Our target is a TerB family tellurite resistance protein from Paracoccaceae.

Here is its sequence: MFERLASIFTDIPRERAAPDGREAFAAVLMRAASADGQVEGTEHAMVAELIARRFGMTLAEASELAESGAALAERASDLVSLTRVIKDTVPYEERIGVIEAVWEVIYADGVRCDAEAALVRKLCGLLYVEDRDAGLARQRVTQRLDET

And here is the minibinder we start from: SEREREDADFRAVMQKFLDFILRQARARGESRATLRRKLRRHRRVVARLARGRGGLERLLAAIDAAIDQ

Every structure and outcome here is computed, and none has been checked by experiment.

## Candidate 1: R41I

The starting design is our first reference. Its R41, on helix 2, rests against target T42 and forms salt bridges with E43 and D109. R41I is predicted to destabilize the complex severely. No reliable pose emerges, plausibly because isoleucine has neither the reach nor the charge to engage those acids.

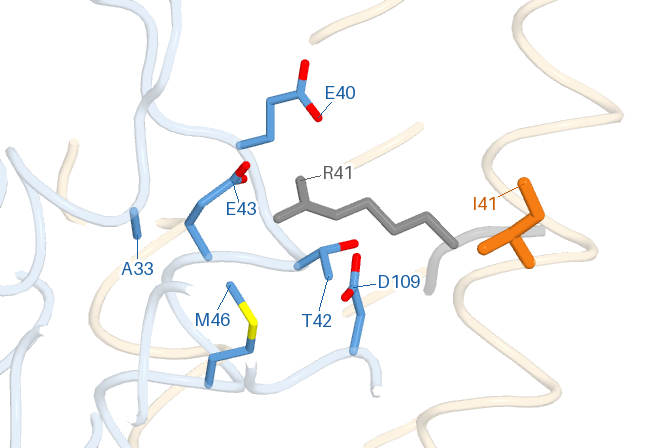
R41I is laid onto the earlier pose, with the old side chain gray, the new one orange, and target residues including T42, E43 and D109 blue. The close-ups each come from a single predicted structure, whose polar contacts are dashed; the description keeps to bonds found in a majority of the models.

## Candidate 2: F10L

On helix 1, F10L replaces a ring that leans on target L59. The computed verdict is strongly detrimental. The binder has no dependable placement, which suggests that being hydrophobic isn't enough here.

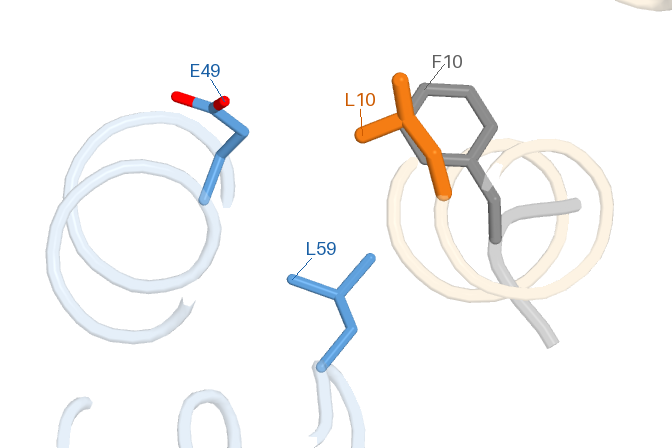
F10L appears with target E49 and L59.

## Candidate 3: K38H

K38H changes a helix 2 lysine that lies against target E40 and pairs with its charge. Predicted binding is badly impaired. We get no trustworthy pose, though histidine's short, rigid ring may fit poorly here.

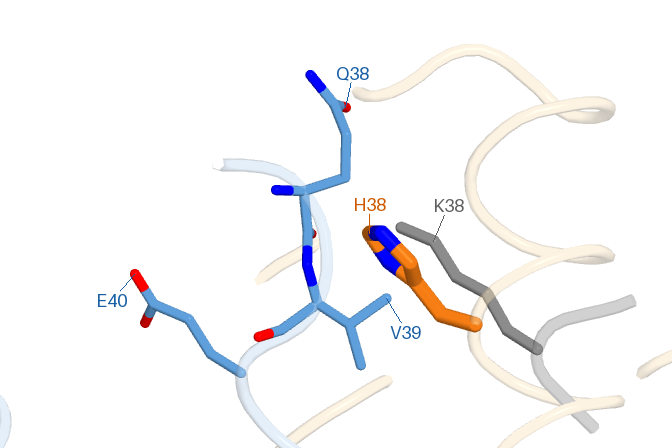
K38H is shown beside target Q38, V39 and E40.

## Candidate 4: I21T/R41E

Now take two changes together, I21T/R41E. Binder I21, on helix 1, touches target G41, while R41 meets target T42, E43 and D109. Introduced together, they improve modelled binding, and this becomes the reference.

T21 only grazes target G41 and T42. Binder E41 still touches T42, but loses the salt bridges and puts a negative charge near target D109. Binder E30 also approaches the like-charged target E40. These contacts don't explain the gain, and this candidate alone can't credit either change.

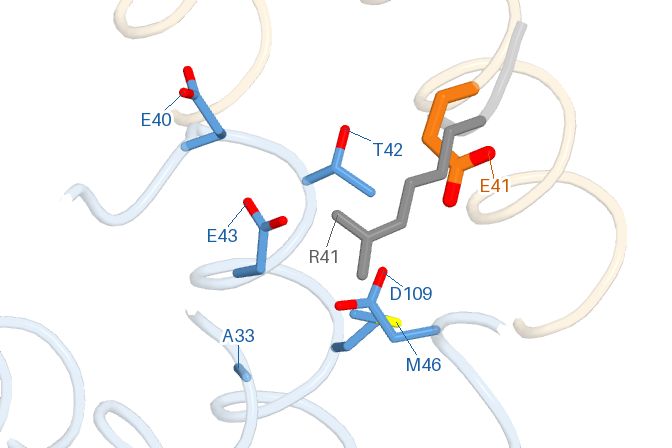
R41E is shown with target residues including T42, E43 and D109.

## Candidate 5: F20P

F20P replaces a helix 1 ring covering target E40, G41 and H44. Predicted affinity drops sharply, with no convincing pose. Proline removes the aromatic surface and probably disturbs the helix too.

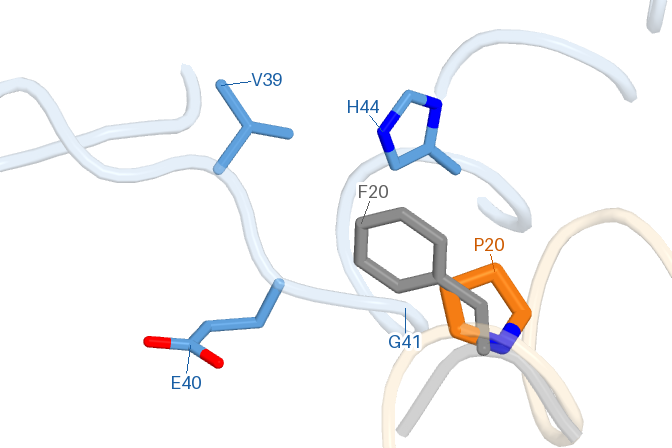
F20P is laid onto the earlier pose beside target V39, E40, G41 and H44.

## Candidate 6: M14I

On the same helix, M14 sits against target A45. M14I greatly destabilizes the modelled complex. The placement becomes uncertain, perhaps because branched isoleucine can't adapt as methionine does.

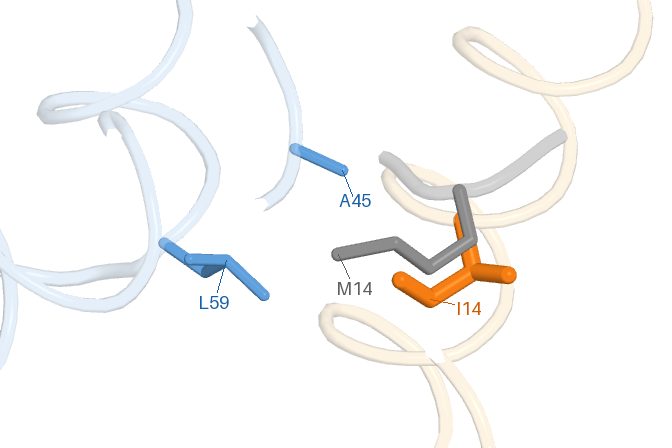
M14I appears with target A45 and L59.

## Candidate 7: V45H

Binder V45, on helix 2, nestles against target T42 and M46. For V45H, the prediction is heavily unfavorable. No clear pose results, and a larger, polar ring may simply not suit this space.

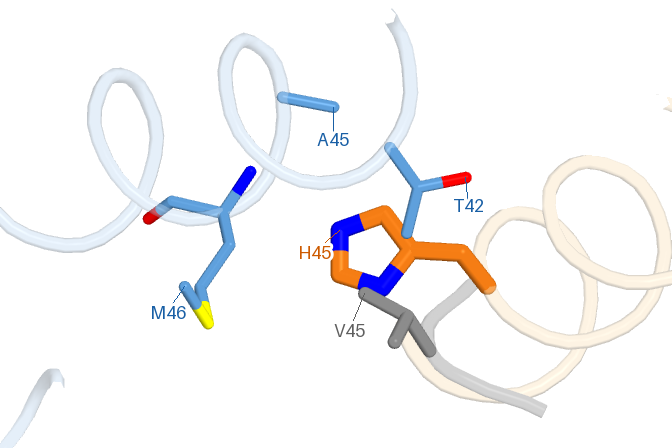
V45H is shown with target T42, A45 and M46.

## Candidate 8: M14Y

M14Y brings us back to the methionine against target A45. In terms of binding, this variant is predicted to be much weaker, again without a reliable pose. With both branching and a bulky ring disfavored, we can infer a preference for a slim, flexible chain.

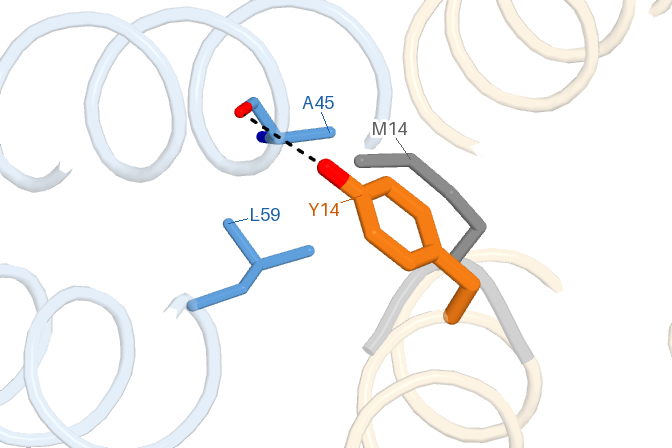
M14Y appears with target A45 and L59.

## Candidate 9: E41F/R51A

E41F/R51A replaces the glutamate near target T42 and D109, plus a loop arginine with no lasting target contact. In this binder, the pair weakens predicted binding.

F41 lies against target T42 and D109, A51 has no steady partner, and binder Q24 loses its hydrogen bond to the backbone of target V39. That loss may matter, but we can't separate the two changes.

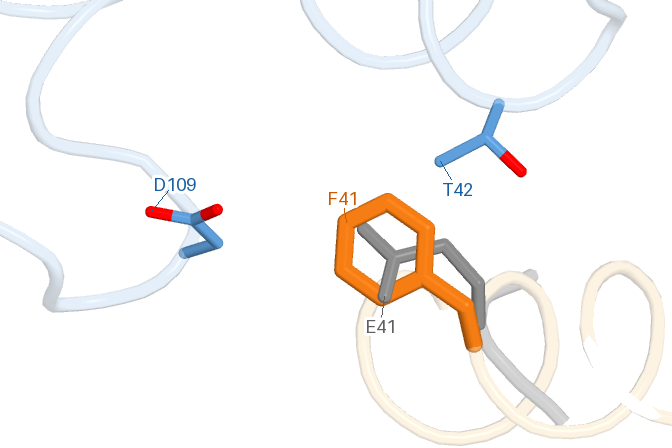
E41F is shown with target T42 and D109.

## Candidate 10: E41R

E41R puts arginine back where glutamate touches target T42 and sits near D109. Predicted affinity goes up, and we have a new reference.

The salt bridges to target E43 and D109 return, and binder R48 gains a hydrogen bond to the backbone of target A108. Complementing this acidic patch is the likely benefit. Notice that only I21T now separates us from the start, so the threonine is favorable on its own.

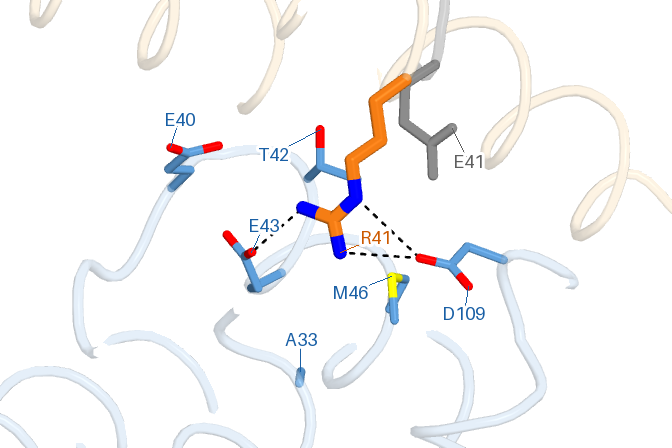
E41R appears with target residues including T42, E43 and D109.

## Candidate 11: F10V

F10V shrinks the side chain resting on target L59. The outcome is a less stable modelled complex. Valine still reaches L59, but the pose shifts. Binder M14 and R41 gain contacts, while K16 loses target S63 and E67, and F17 loses S63. Taken with leucine's result, this suggests that the full ring helps position helix 1.

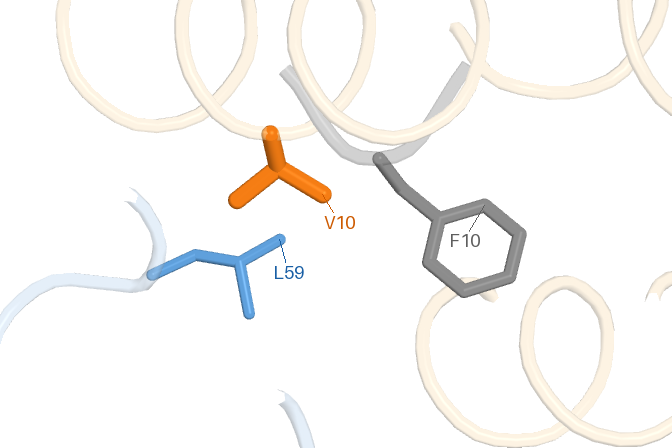
F10V is shown beside target L59.

## Candidate 12: L49G

L49G removes a helix 2 side chain lying on target M46 and E49. The computed verdict is very harmful. Glycine holds no stable contact, binder H42 and V45 let go of target T42, and binder R48 leaves target A108 and nears the like-charged R53. Lost packing and a floppier helix could both contribute.

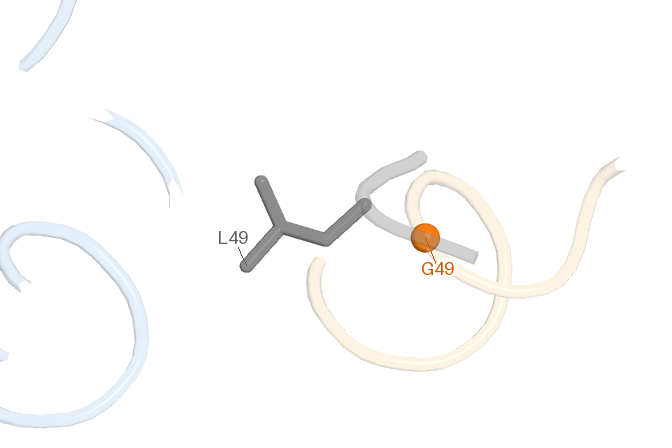
L49G is shown with the old binder laid onto the new pose and no target residue near enough to draw.

## Candidate 13: F17L

Binder F17, on helix 1, spans target G41, H44, A45, S63 and E67. With F17L, expected binding is severely impaired. No credible pose remains, probably because leucine can't cover so broad a surface.

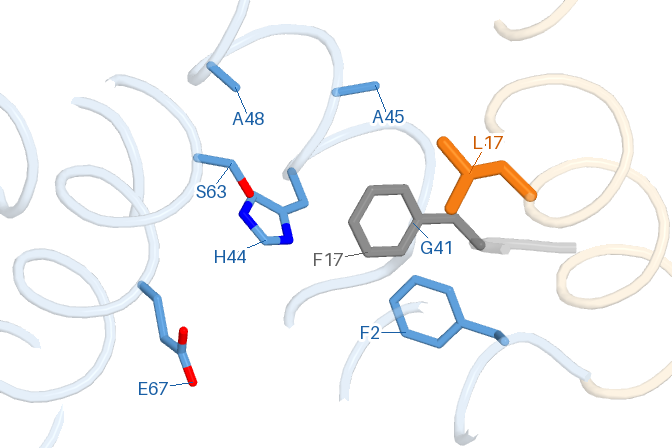
F17L appears with target residues including G41, H44, A45, S63 and E67.

## Candidate 14: D9E

D9E lengthens a helix 1 residue that just brushes target L59. This change improves predicted binding, and we carry it into the reference. E9 settles against target L59 and A60 and hydrogen bonds to their backbone. The extra methylene apparently brings the carboxylate within reach.

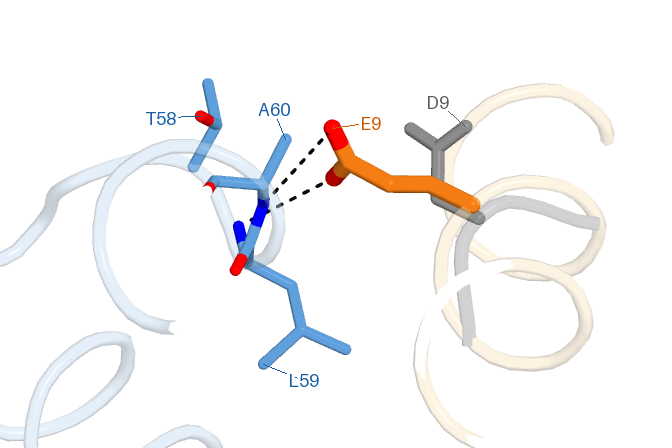
D9E is shown with target T58, L59 and A60.

## Candidate 15: H42F

On helix 2, H42F replaces a histidine that hydrogen bonds to target T42. Predicted affinity rises, so this becomes the reference.

F42 covers target G41 and T42, while binder F20 gives up G41. Binder F17 and L49 gain target A48 and A45, respectively, and binder R51 no longer sits near the positive target R53. Better packing seems to outweigh the lost hydrogen bond.

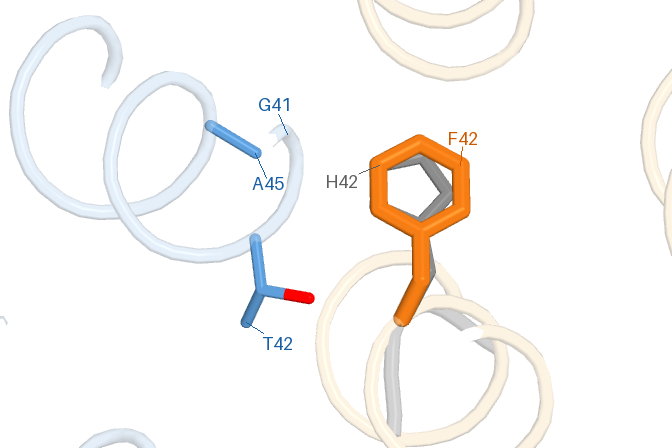
H42F appears with target G41, T42 and A45.

## Candidate 16: K38I

K38I revisits the lysine that lies along target E40 and bridges to it. The modelled complex is about as stable as before, and the reference keeps lysine. Isoleucine preserves the packing without the salt bridge, so histidine's trouble probably wasn't just lost charge.

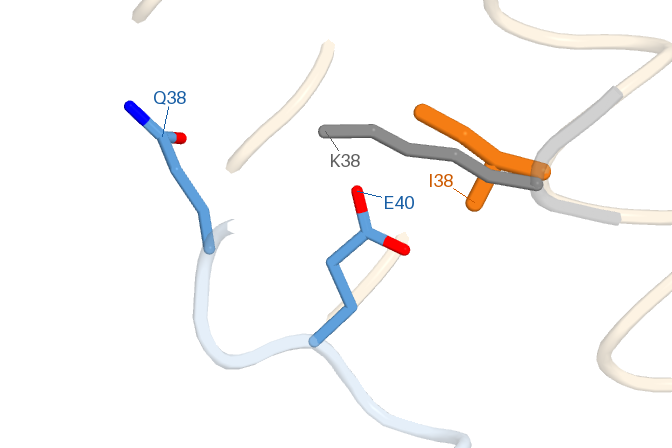
K38I is shown with target Q38 and E40.

## Candidate 17: R44N

Binder R44, on helix 2, forms a salt bridge with target D109. The prediction for R44N is essentially neutral, and the reference stands. Asparagine finds no steady partner, but the bridge may be dispensable because binder R41 already engages D109.

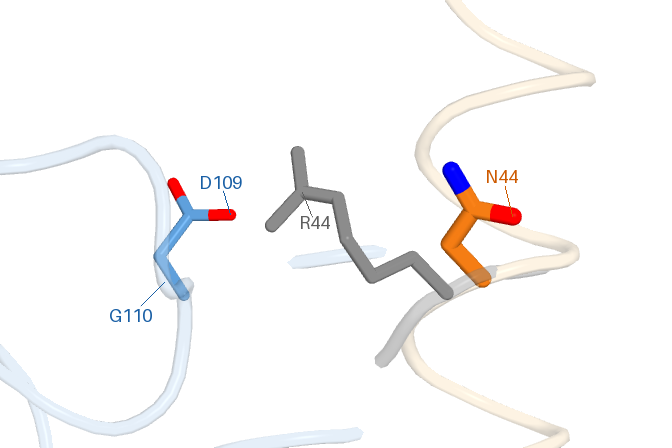
R44N appears with target D109 and G110.

## Candidate 18: F17R

F17R replaces the ring now touching target G41, H44, A45, A48 and S63. Predicted binding is far poorer.

Arginine keeps G41 and H44 and forms a salt bridge with target E67, but abandons both alanines. Binder K16 and T21 lose hydrogen bonds, and F20 loses target H44. A new charge pair apparently can't replace the ring's fit.

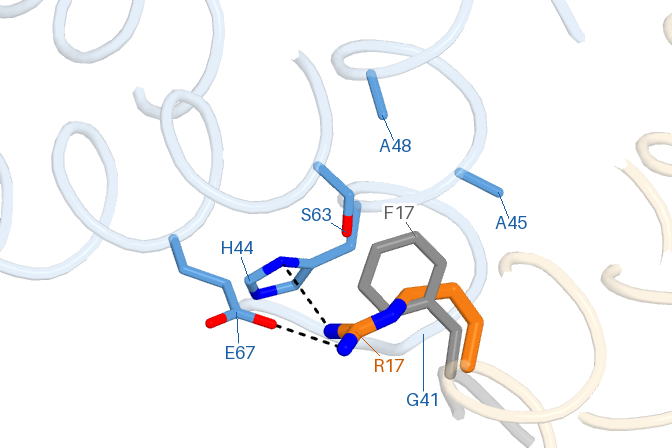
F17R is shown with target G41, H44, A45, A48, S63 and E67.

## Candidate 19: E9K

E9K reverses the charge that meets the backbone of target L59 and A60. Once introduced, it impairs computed binding. Lysine makes no lasting contact, and target E40 trades its salt bridge with binder R41 for one with R28. The likely problem is that lysine can't accept hydrogen bonds from backbone amides.

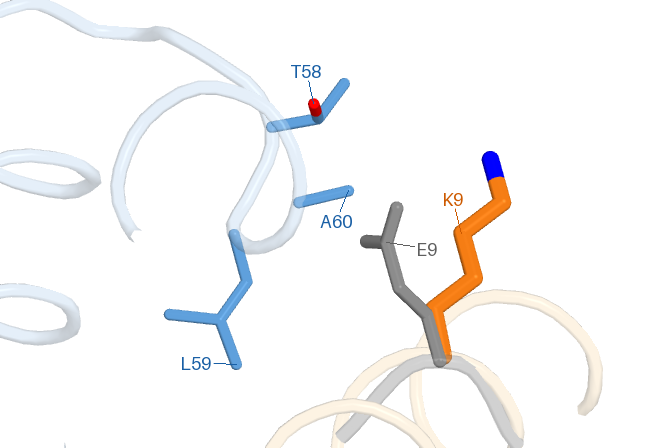
E9K appears with target T58, L59 and A60.

## What this target wants

The best design is candidate 15, which carries D9E/I21T/H42F and is predicted to bind far better than the start, in a confidently modelled pose.

Here is its sequence: SEREREDAEFRAVMQKFLDFTLRQARARGESRATLRRKLRRFRRVVARLARGRGGLERLLAAIDAAIDQ

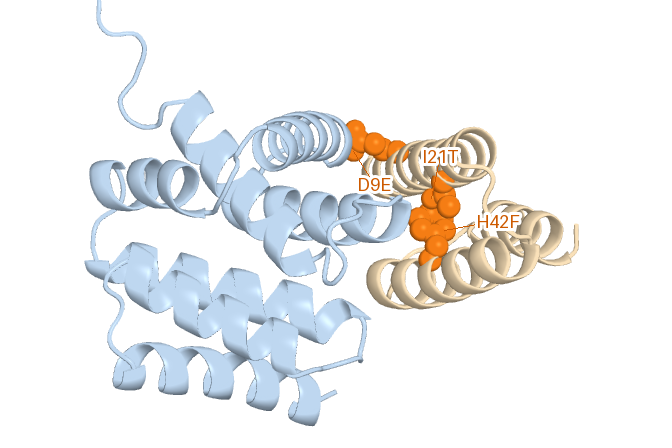
The whole final complex shows the target in pale blue and the binder in pale orange, with the side chains changed by D9E/I21T/H42F as orange spheres.

So what do the predictions favor? On binder helix 1, they favor aromatic rings: F10 on target L59, F17 across target G41, H44, A45 and A48, and probably F20 on target E40 and H44, though only proline was tried there. They also prefer flexible M14, small polar T21 beside target G41, and a glutamate at position 9, long enough to reach the target backbone at L59 and A60.

On helix 2, they favor R41 facing target E40, E43 and D109, with hydrophobic F42, V45 and L49 along the target helix from G41 to E49. The charges at binder positions 38 and 44 each look optional, although 38 tolerates isoleucine and not histidine.

As for what to avoid, the predictions argue against shrinking the binder's rings at 10 and 17, placing positive charge at 9 or 17, putting branched or bulky residues at 14 or histidine at 45, and trading helical packing residues for proline or glycine.